User: The target is a HEPN domain-containing protein from Candidatus Woesearchaeota archaeon.

Target sequence: MTYAEKKLNWCLKKAEKEGRKHRGLHIIAQDTRKADDYIKKAEHNLEVMRYLISGGFNDWAISASFYAHYHCLSAILQKFGYESRNQECTFVAIEHLIEQGKISLQKADLYKIFASERKNELEEADIVDLRERFQYGTETLIEKERINALLKQTINFIEKTKGILQT

Starting binder: DLFRAFRNNSEFLNQAVAIFDDLDDELEDFFFDVMDDISDFFRNQGDDAEDLFARLFAKAQTPAQRALLRRLRAEFRRARQ

Advisor: Every structure and binding verdict here is a prediction from a modelled interface, not a measurement.

User: Is binding impaired by Leu13Gly+Phe42Tyr in the binder?

Advisor: No, it's predicted to be preserved, and the starting design stays. Gly13 only grazes target Tyr3, where leucine rested, and Tyr42 loses the backbone hydrogen bond to target Tyr111. The binder shifts, and new contacts, including its Phe6 against target Phe114, may compensate.

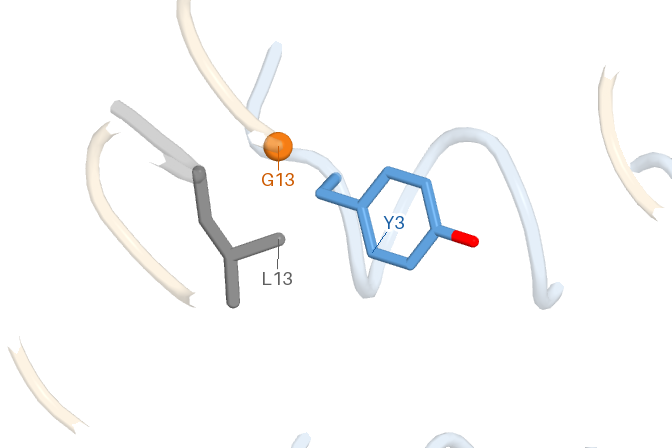
Leu13Gly beside target Tyr3, with the old side chain gray, the new residue orange and the target blue. Here and below, any dashes link polar atoms that lie close in one sampled model; the description keeps to bonds found in a majority of the models.

User: Is binding worse or better with Glu28Pro+Phe31Tyr?

Advisor: Far worse, as modelled. Position 28 trades its salt bridge with target Lys13 for contact with Lys6, position 31 leaves target Tyr3, and the binder sits differently. Proline may also disturb the second helix.

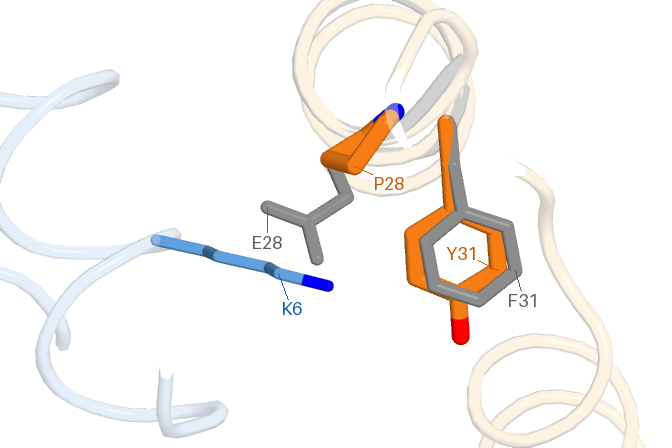
Glu28Pro+Phe31Tyr near target Lys6, with the old binder overlaid on the new pose.

User: Is binding preserved in the Phe6Leu+Phe42Tyr variant?

Advisor: No, predicted binding is reduced. Leu6 keeps target Ala108 and Tyr111 but no longer reaches Lys107, and position 42 again loses its hydrogen bond. A smaller side chain at 6 may cover this patch less well.

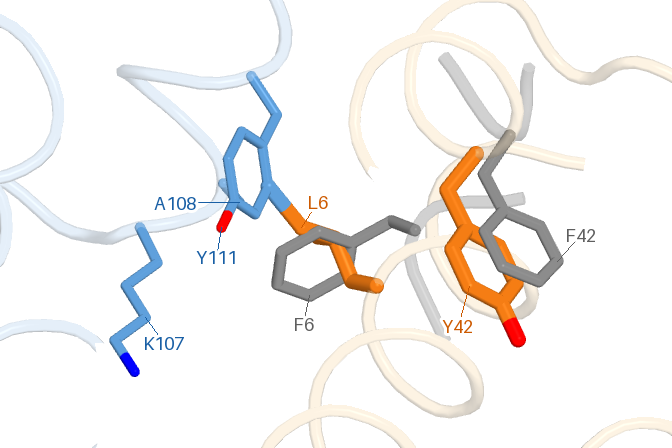
Phe6Leu+Phe42Tyr with target Lys107, Ala108 and Tyr111.

User: Rate Asn9Leu+Glu28Tyr: helps, hurts, or neutral?

Advisor: It hurts predicted binding badly. Position 9 loses target Tyr111, while Tyr28 hydrogen-bonds to target Lys6 in a different pose, giving up the Lys13 salt bridge. This lysine-rich surface may prefer an acid at 28.

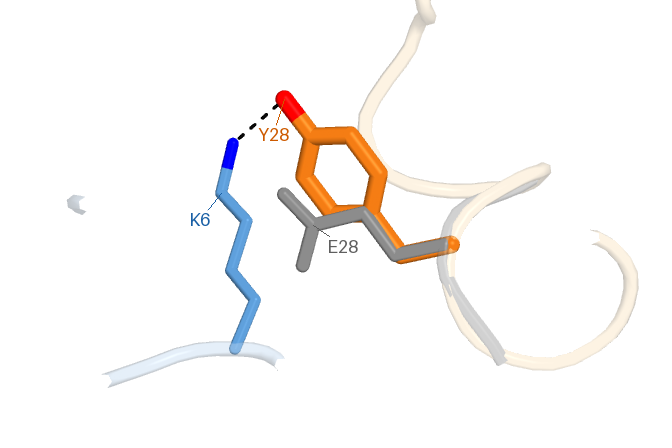
Glu28Tyr near target Lys6, with the old binder overlaid on the new pose.

User: Does Leu2Tyr+Phe20Tyr impair binding?

Advisor: No, modelled binding is about the same, so the starting design remains the best design so far. Tyr2 loses leucine's contacts with target Tyr111 and Ala115 as the binder shifts, while Tyr20 lies against target Lys6 as phenylalanine did.

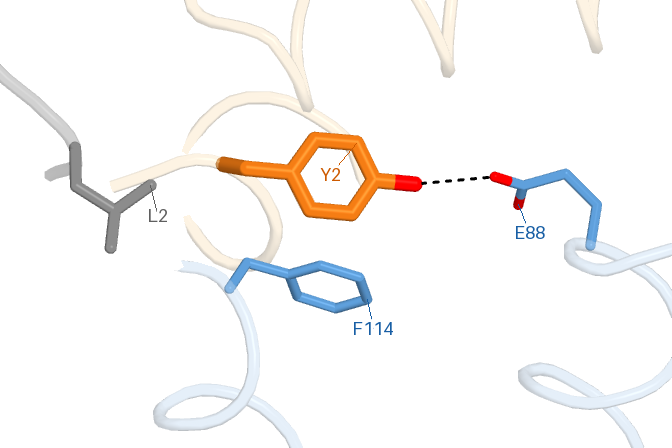
Leu2Tyr with target Glu88 and Phe114, the old binder overlaid on the new pose.

User: Is binding worse or better with Phe6Tyr+Leu13Arg+Phe20Ala+Asn44Arg?

Advisor: Better, by prediction, and this becomes the best design so far. In the first helix, Tyr6 keeps the ring's contacts with target Lys107, Ala108 and Tyr111. Arg13 still lies against target Tyr3 and adds a salt bridge to Glu95, plausibly because it combines a long hydrocarbon stem with a charged tip.

Ala20 only brushes target Lys6, and Arg44 stays against target Arg118 despite their like charges. Binder Asp25 also gains salt bridges to target Lys13 and Lys17. No single substitution can take the credit.

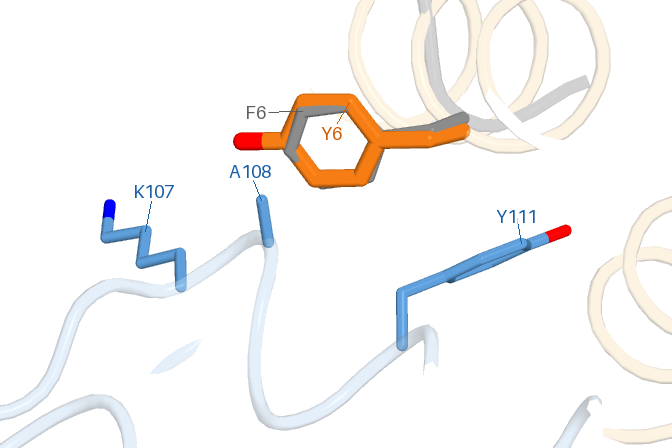
Phe6Tyr with target Lys107, Ala108 and Tyr111.

User: Is binding preserved with Arg13Lys+Glu28Thr+Asp29Phe+Phe42Leu?

Advisor: No, it's predicted to fall sharply, and the pose changes. Binder Lys13 pairs with target Glu88 instead of Glu95, and Leu42 loses the bond to target Tyr111. Thr28 and Phe29 still touch the target, but the salt bridges to its Lys13 and Lys14 and the hydrogen bond to its Trp10 vanish. Removing neighbouring acids from this positive patch is probably costly.

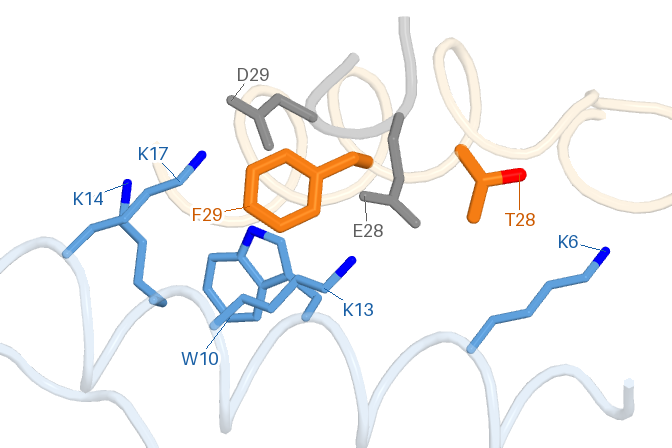
Asp29Phe and Glu28Thr with target Lys6, Trp10, Lys13, Lys14 and Lys17.

User: How does Val17Ile+Asp29Tyr+Phe32Met+Met35Arg rate?

Advisor: It hurts greatly in the prediction, with no reliable placement of the binder. Val17, Phe32 and Met35 surrounded target Tyr3, Phe32 also met Lys6, Lys7 and Trp10, and Asp29 paired with target Lys14. Disturbing that hydrophobic cluster and its charged edge together may be too much.

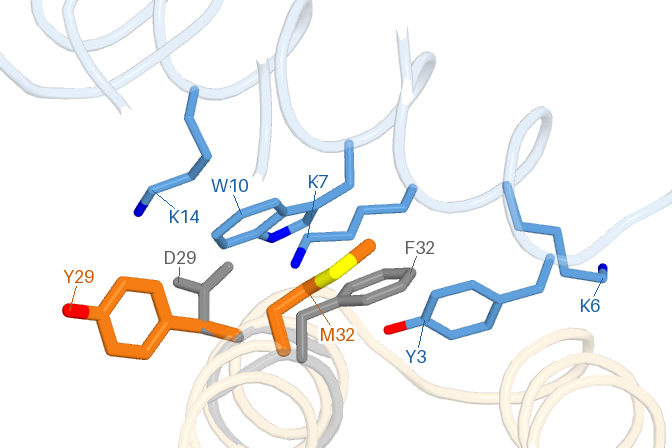
Phe32Met and Asp29Tyr overlaid on the earlier pose, with target Tyr3, Lys6, Lys7, Trp10 and Lys14.

User: Is binding impaired by Phe31Tyr+Asp40Arg?

Advisor: Not at all; it's predicted to be enhanced, and both substitutions carry forward. Tyr31 settles against target Tyr3, which phenylalanine was only skimming. Asp40 had no lasting contact, and in the starting design sat near the like-charged target Glu88; Arg40 forms a salt bridge with it. That charge reversal is an attractive explanation, though Tyr31 may contribute too.

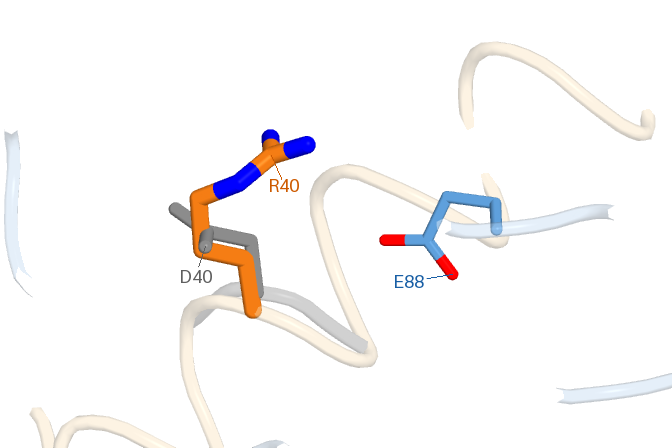
Asp40Arg with target Glu88.

User: Worse or better with Tyr6Leu+Arg13Val?

Advisor: Predicted binding is far worse, and the binder's position becomes uncertain. Tyr6 spanned target Lys107, Ala108 and Tyr111, while Arg13 linked target Tyr3 and Glu95. Leucine offers less surface, and valine cannot form a salt bridge, so both may matter.

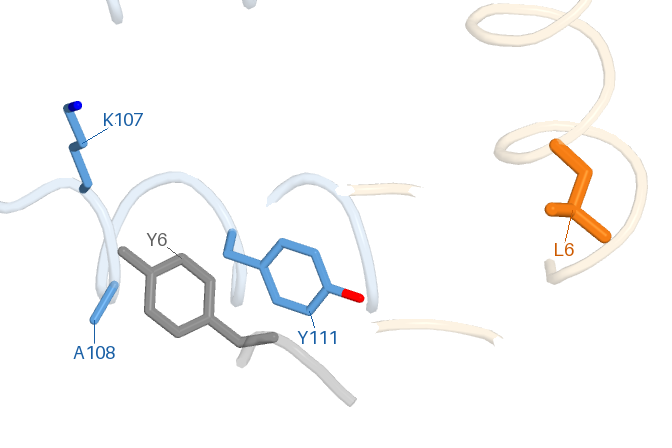
Tyr6Leu overlaid on the earlier pose, with target Lys107, Ala108 and Tyr111.

User: Does the Leu2Ala+Phe32Arg variant preserve binding?

Advisor: No, modelled binding drops steeply, with no dependable complex. Leu2 touched target Tyr111, Lys112 and Ala115, which alanine may be too short to reach. Arg32 would put a positive charge beside target Lys6 and Lys7, where a ring nestled against Tyr3 and Trp10.

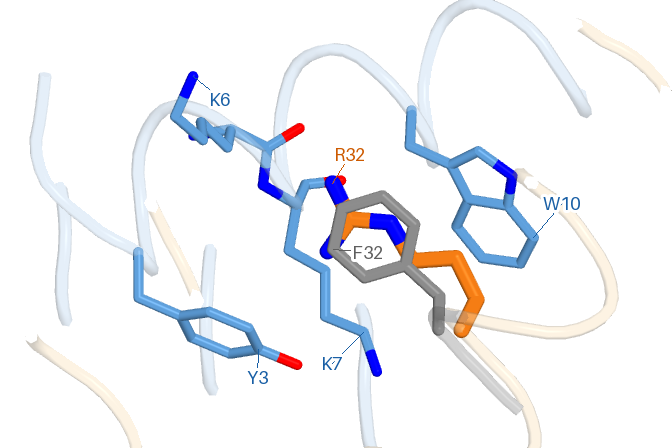
Phe32Arg overlaid on the earlier pose, with target Tyr3, Lys6, Lys7 and Trp10.

User: Rate Arg13Trp+Ala20Leu+Glu28Ile+Phe32Asn: helps, hurts, or neutral?

Advisor: It's predicted to hurt severely, leaving the pose unresolved. Ala20 contributed little contact, but the other changes remove the charges that paired with target Glu95 and Lys13, along with the ring between target Tyr3 and Trp10. Any of these could be responsible.

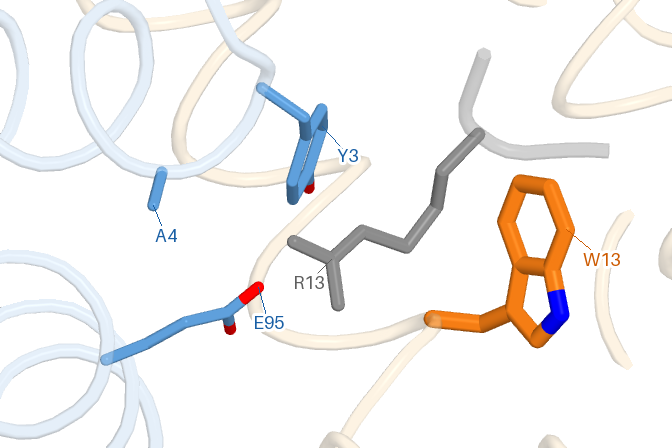
Arg13Trp overlaid on the earlier pose, with target Tyr3, Ala4 and Glu95.

User: Does Asp1Ser+Val34Ala+Asp47Thr+Ala58Arg impair binding?

Advisor: Yes, heavily, according to the prediction, which yields no trustworthy pose. None of the original residues held a steady contact with the target, so contacts don't explain this. An effect on the binder's own fold is possible.

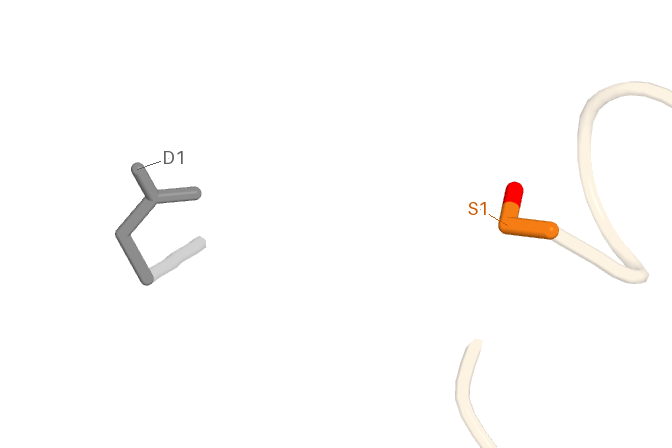
Asp1Ser overlaid on the earlier pose, with no target residue close enough to draw.

User: Is binding worse or better with Ala5Lys+Tyr31Glu+Phe32Tyr+Arg43Ile?

Advisor: Much worse in the model, without a clear binding position. Ala5 made a backbone hydrogen bond with target Tyr111, and the rings at 31 and 32 met target Tyr3. Arg43 paired with target Glu88 and Glu117 while lying along Tyr111, Phe114 and Ala115. Isoleucine lacks that reach and charge, making it one suspect among several.

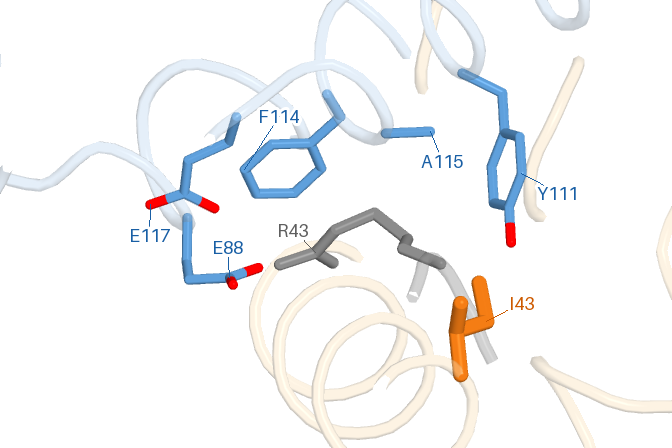
Arg43Ile overlaid on the earlier pose, with target Glu88, Tyr111, Phe114, Ala115 and Glu117.

User: Is binding preserved with Arg13Leu+Arg40Asp?

Advisor: No, it's predicted to be greatly reduced, and the pose is uncertain. Restoring these starting residues removes the arginines that paired with target Glu95 and Glu88, which suggests that at least one is now important.

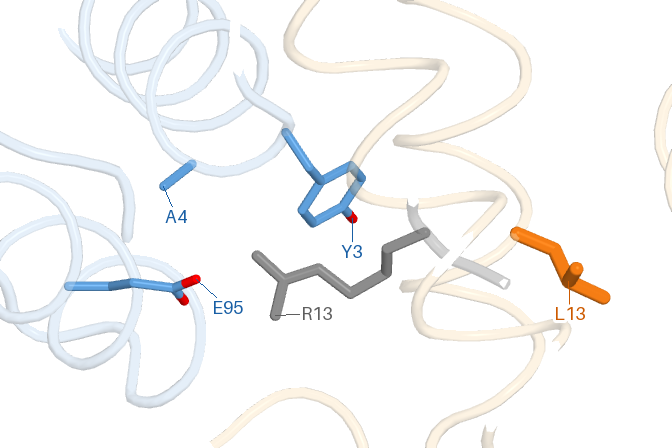
Arg13Leu overlaid on the earlier pose, with target Tyr3, Ala4 and Glu95.

User: Does Asp22Gly+Ser39Asn help, hurt, or make no difference?

Advisor: It helps predicted binding and becomes the best design so far. Loop position 22 has no steady target contact before or after, and Asn39 only just reaches target Tyr3. Elsewhere, binder Asn9 gains a hydrogen bond to target Tyr111, Ala20 meets target Lys6, and Arg43 reaches target Phe91. The benefit may be indirect, perhaps from glycine easing the turn between helices.

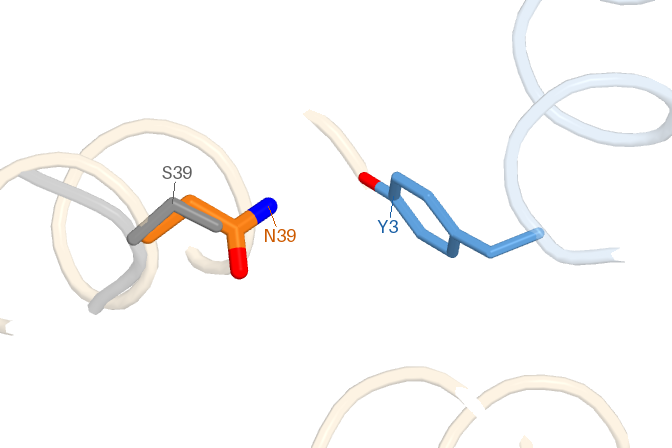
Ser39Asn with target Tyr3.

User: Is binding impaired by Asp36Ala+Phe42Tyr?

Advisor: Yes, strongly impaired in the prediction. Ala36 loses the salt bridge to target Lys7, Tyr42 loses a faint touch on target Tyr111, and binder Asn9's hydrogen bond disappears. Asp36 seems useful despite lying near target Glu88, although Phe42Tyr may share the blame.

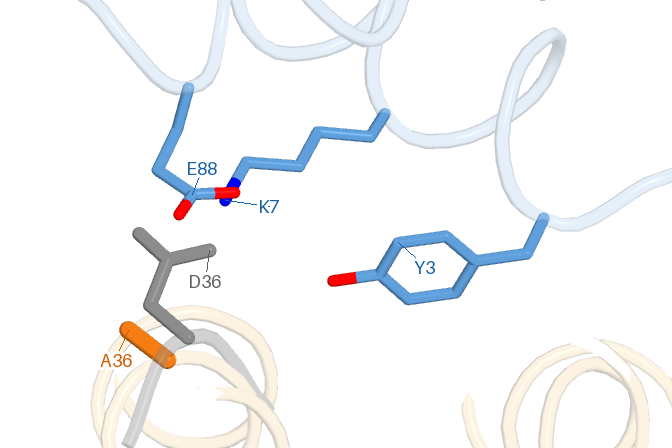
Asp36Ala with target Tyr3, Lys7 and Glu88.

User: Which design is best overall, and what does this target want?

Advisor: The best carries Phe6Tyr+Leu13Arg+Phe20Ala+Asp22Gly+Phe31Tyr+Ser39Asn+Asp40Arg+Asn44Arg. It is predicted to bind far better than the starting design, with a confidently modelled interface.

Final binder: DLFRAYRNNSEFRNQAVAIADGLDDELEDFYFDVMDDINRFFRRQGDDAEDLFARLFAKAQTPAQRALLRRLRAEFRRARQ

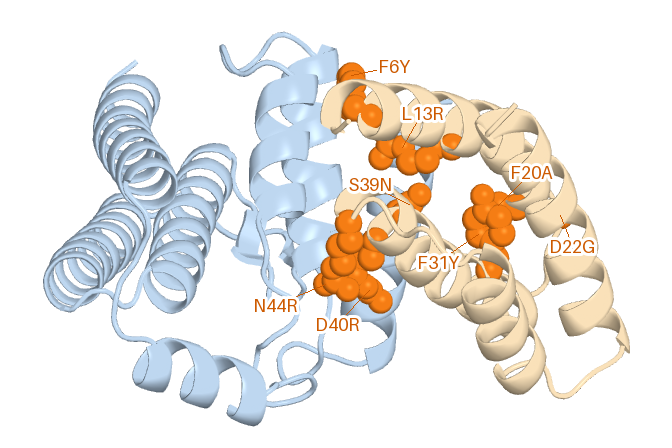
The whole final complex, with the target pale blue, the binder pale orange and side chains that differ from the start as orange spheres.

The predictions favor covering two aromatic patches. Around target Tyr3 and Trp10, that means binder Phe32, supported by Val17, Tyr31 and Met35. Around target Tyr111, it means an aromatic ring at binder position 6, with Leu2, Asn9 and the long stem of Arg43.

They also favor matching the surrounding charges. Acids at binder positions 21, 25, 28, 29 and 36 face target Lys6, Lys7, Lys13, Lys14 and Lys17. Arginines at 13, 40, 43 and 44 meet target Glu95, Glu88 and Glu117.

Position 20 tolerates a small side chain. Since every round changes several residues, the cautions are inferences: avoid replacing Phe32, shrinking the ring at 6, stripping the acids at 28, 29 or 36, or removing the arginines at 13, 40 or 43, and don't assume that residues outside the interface are free to change.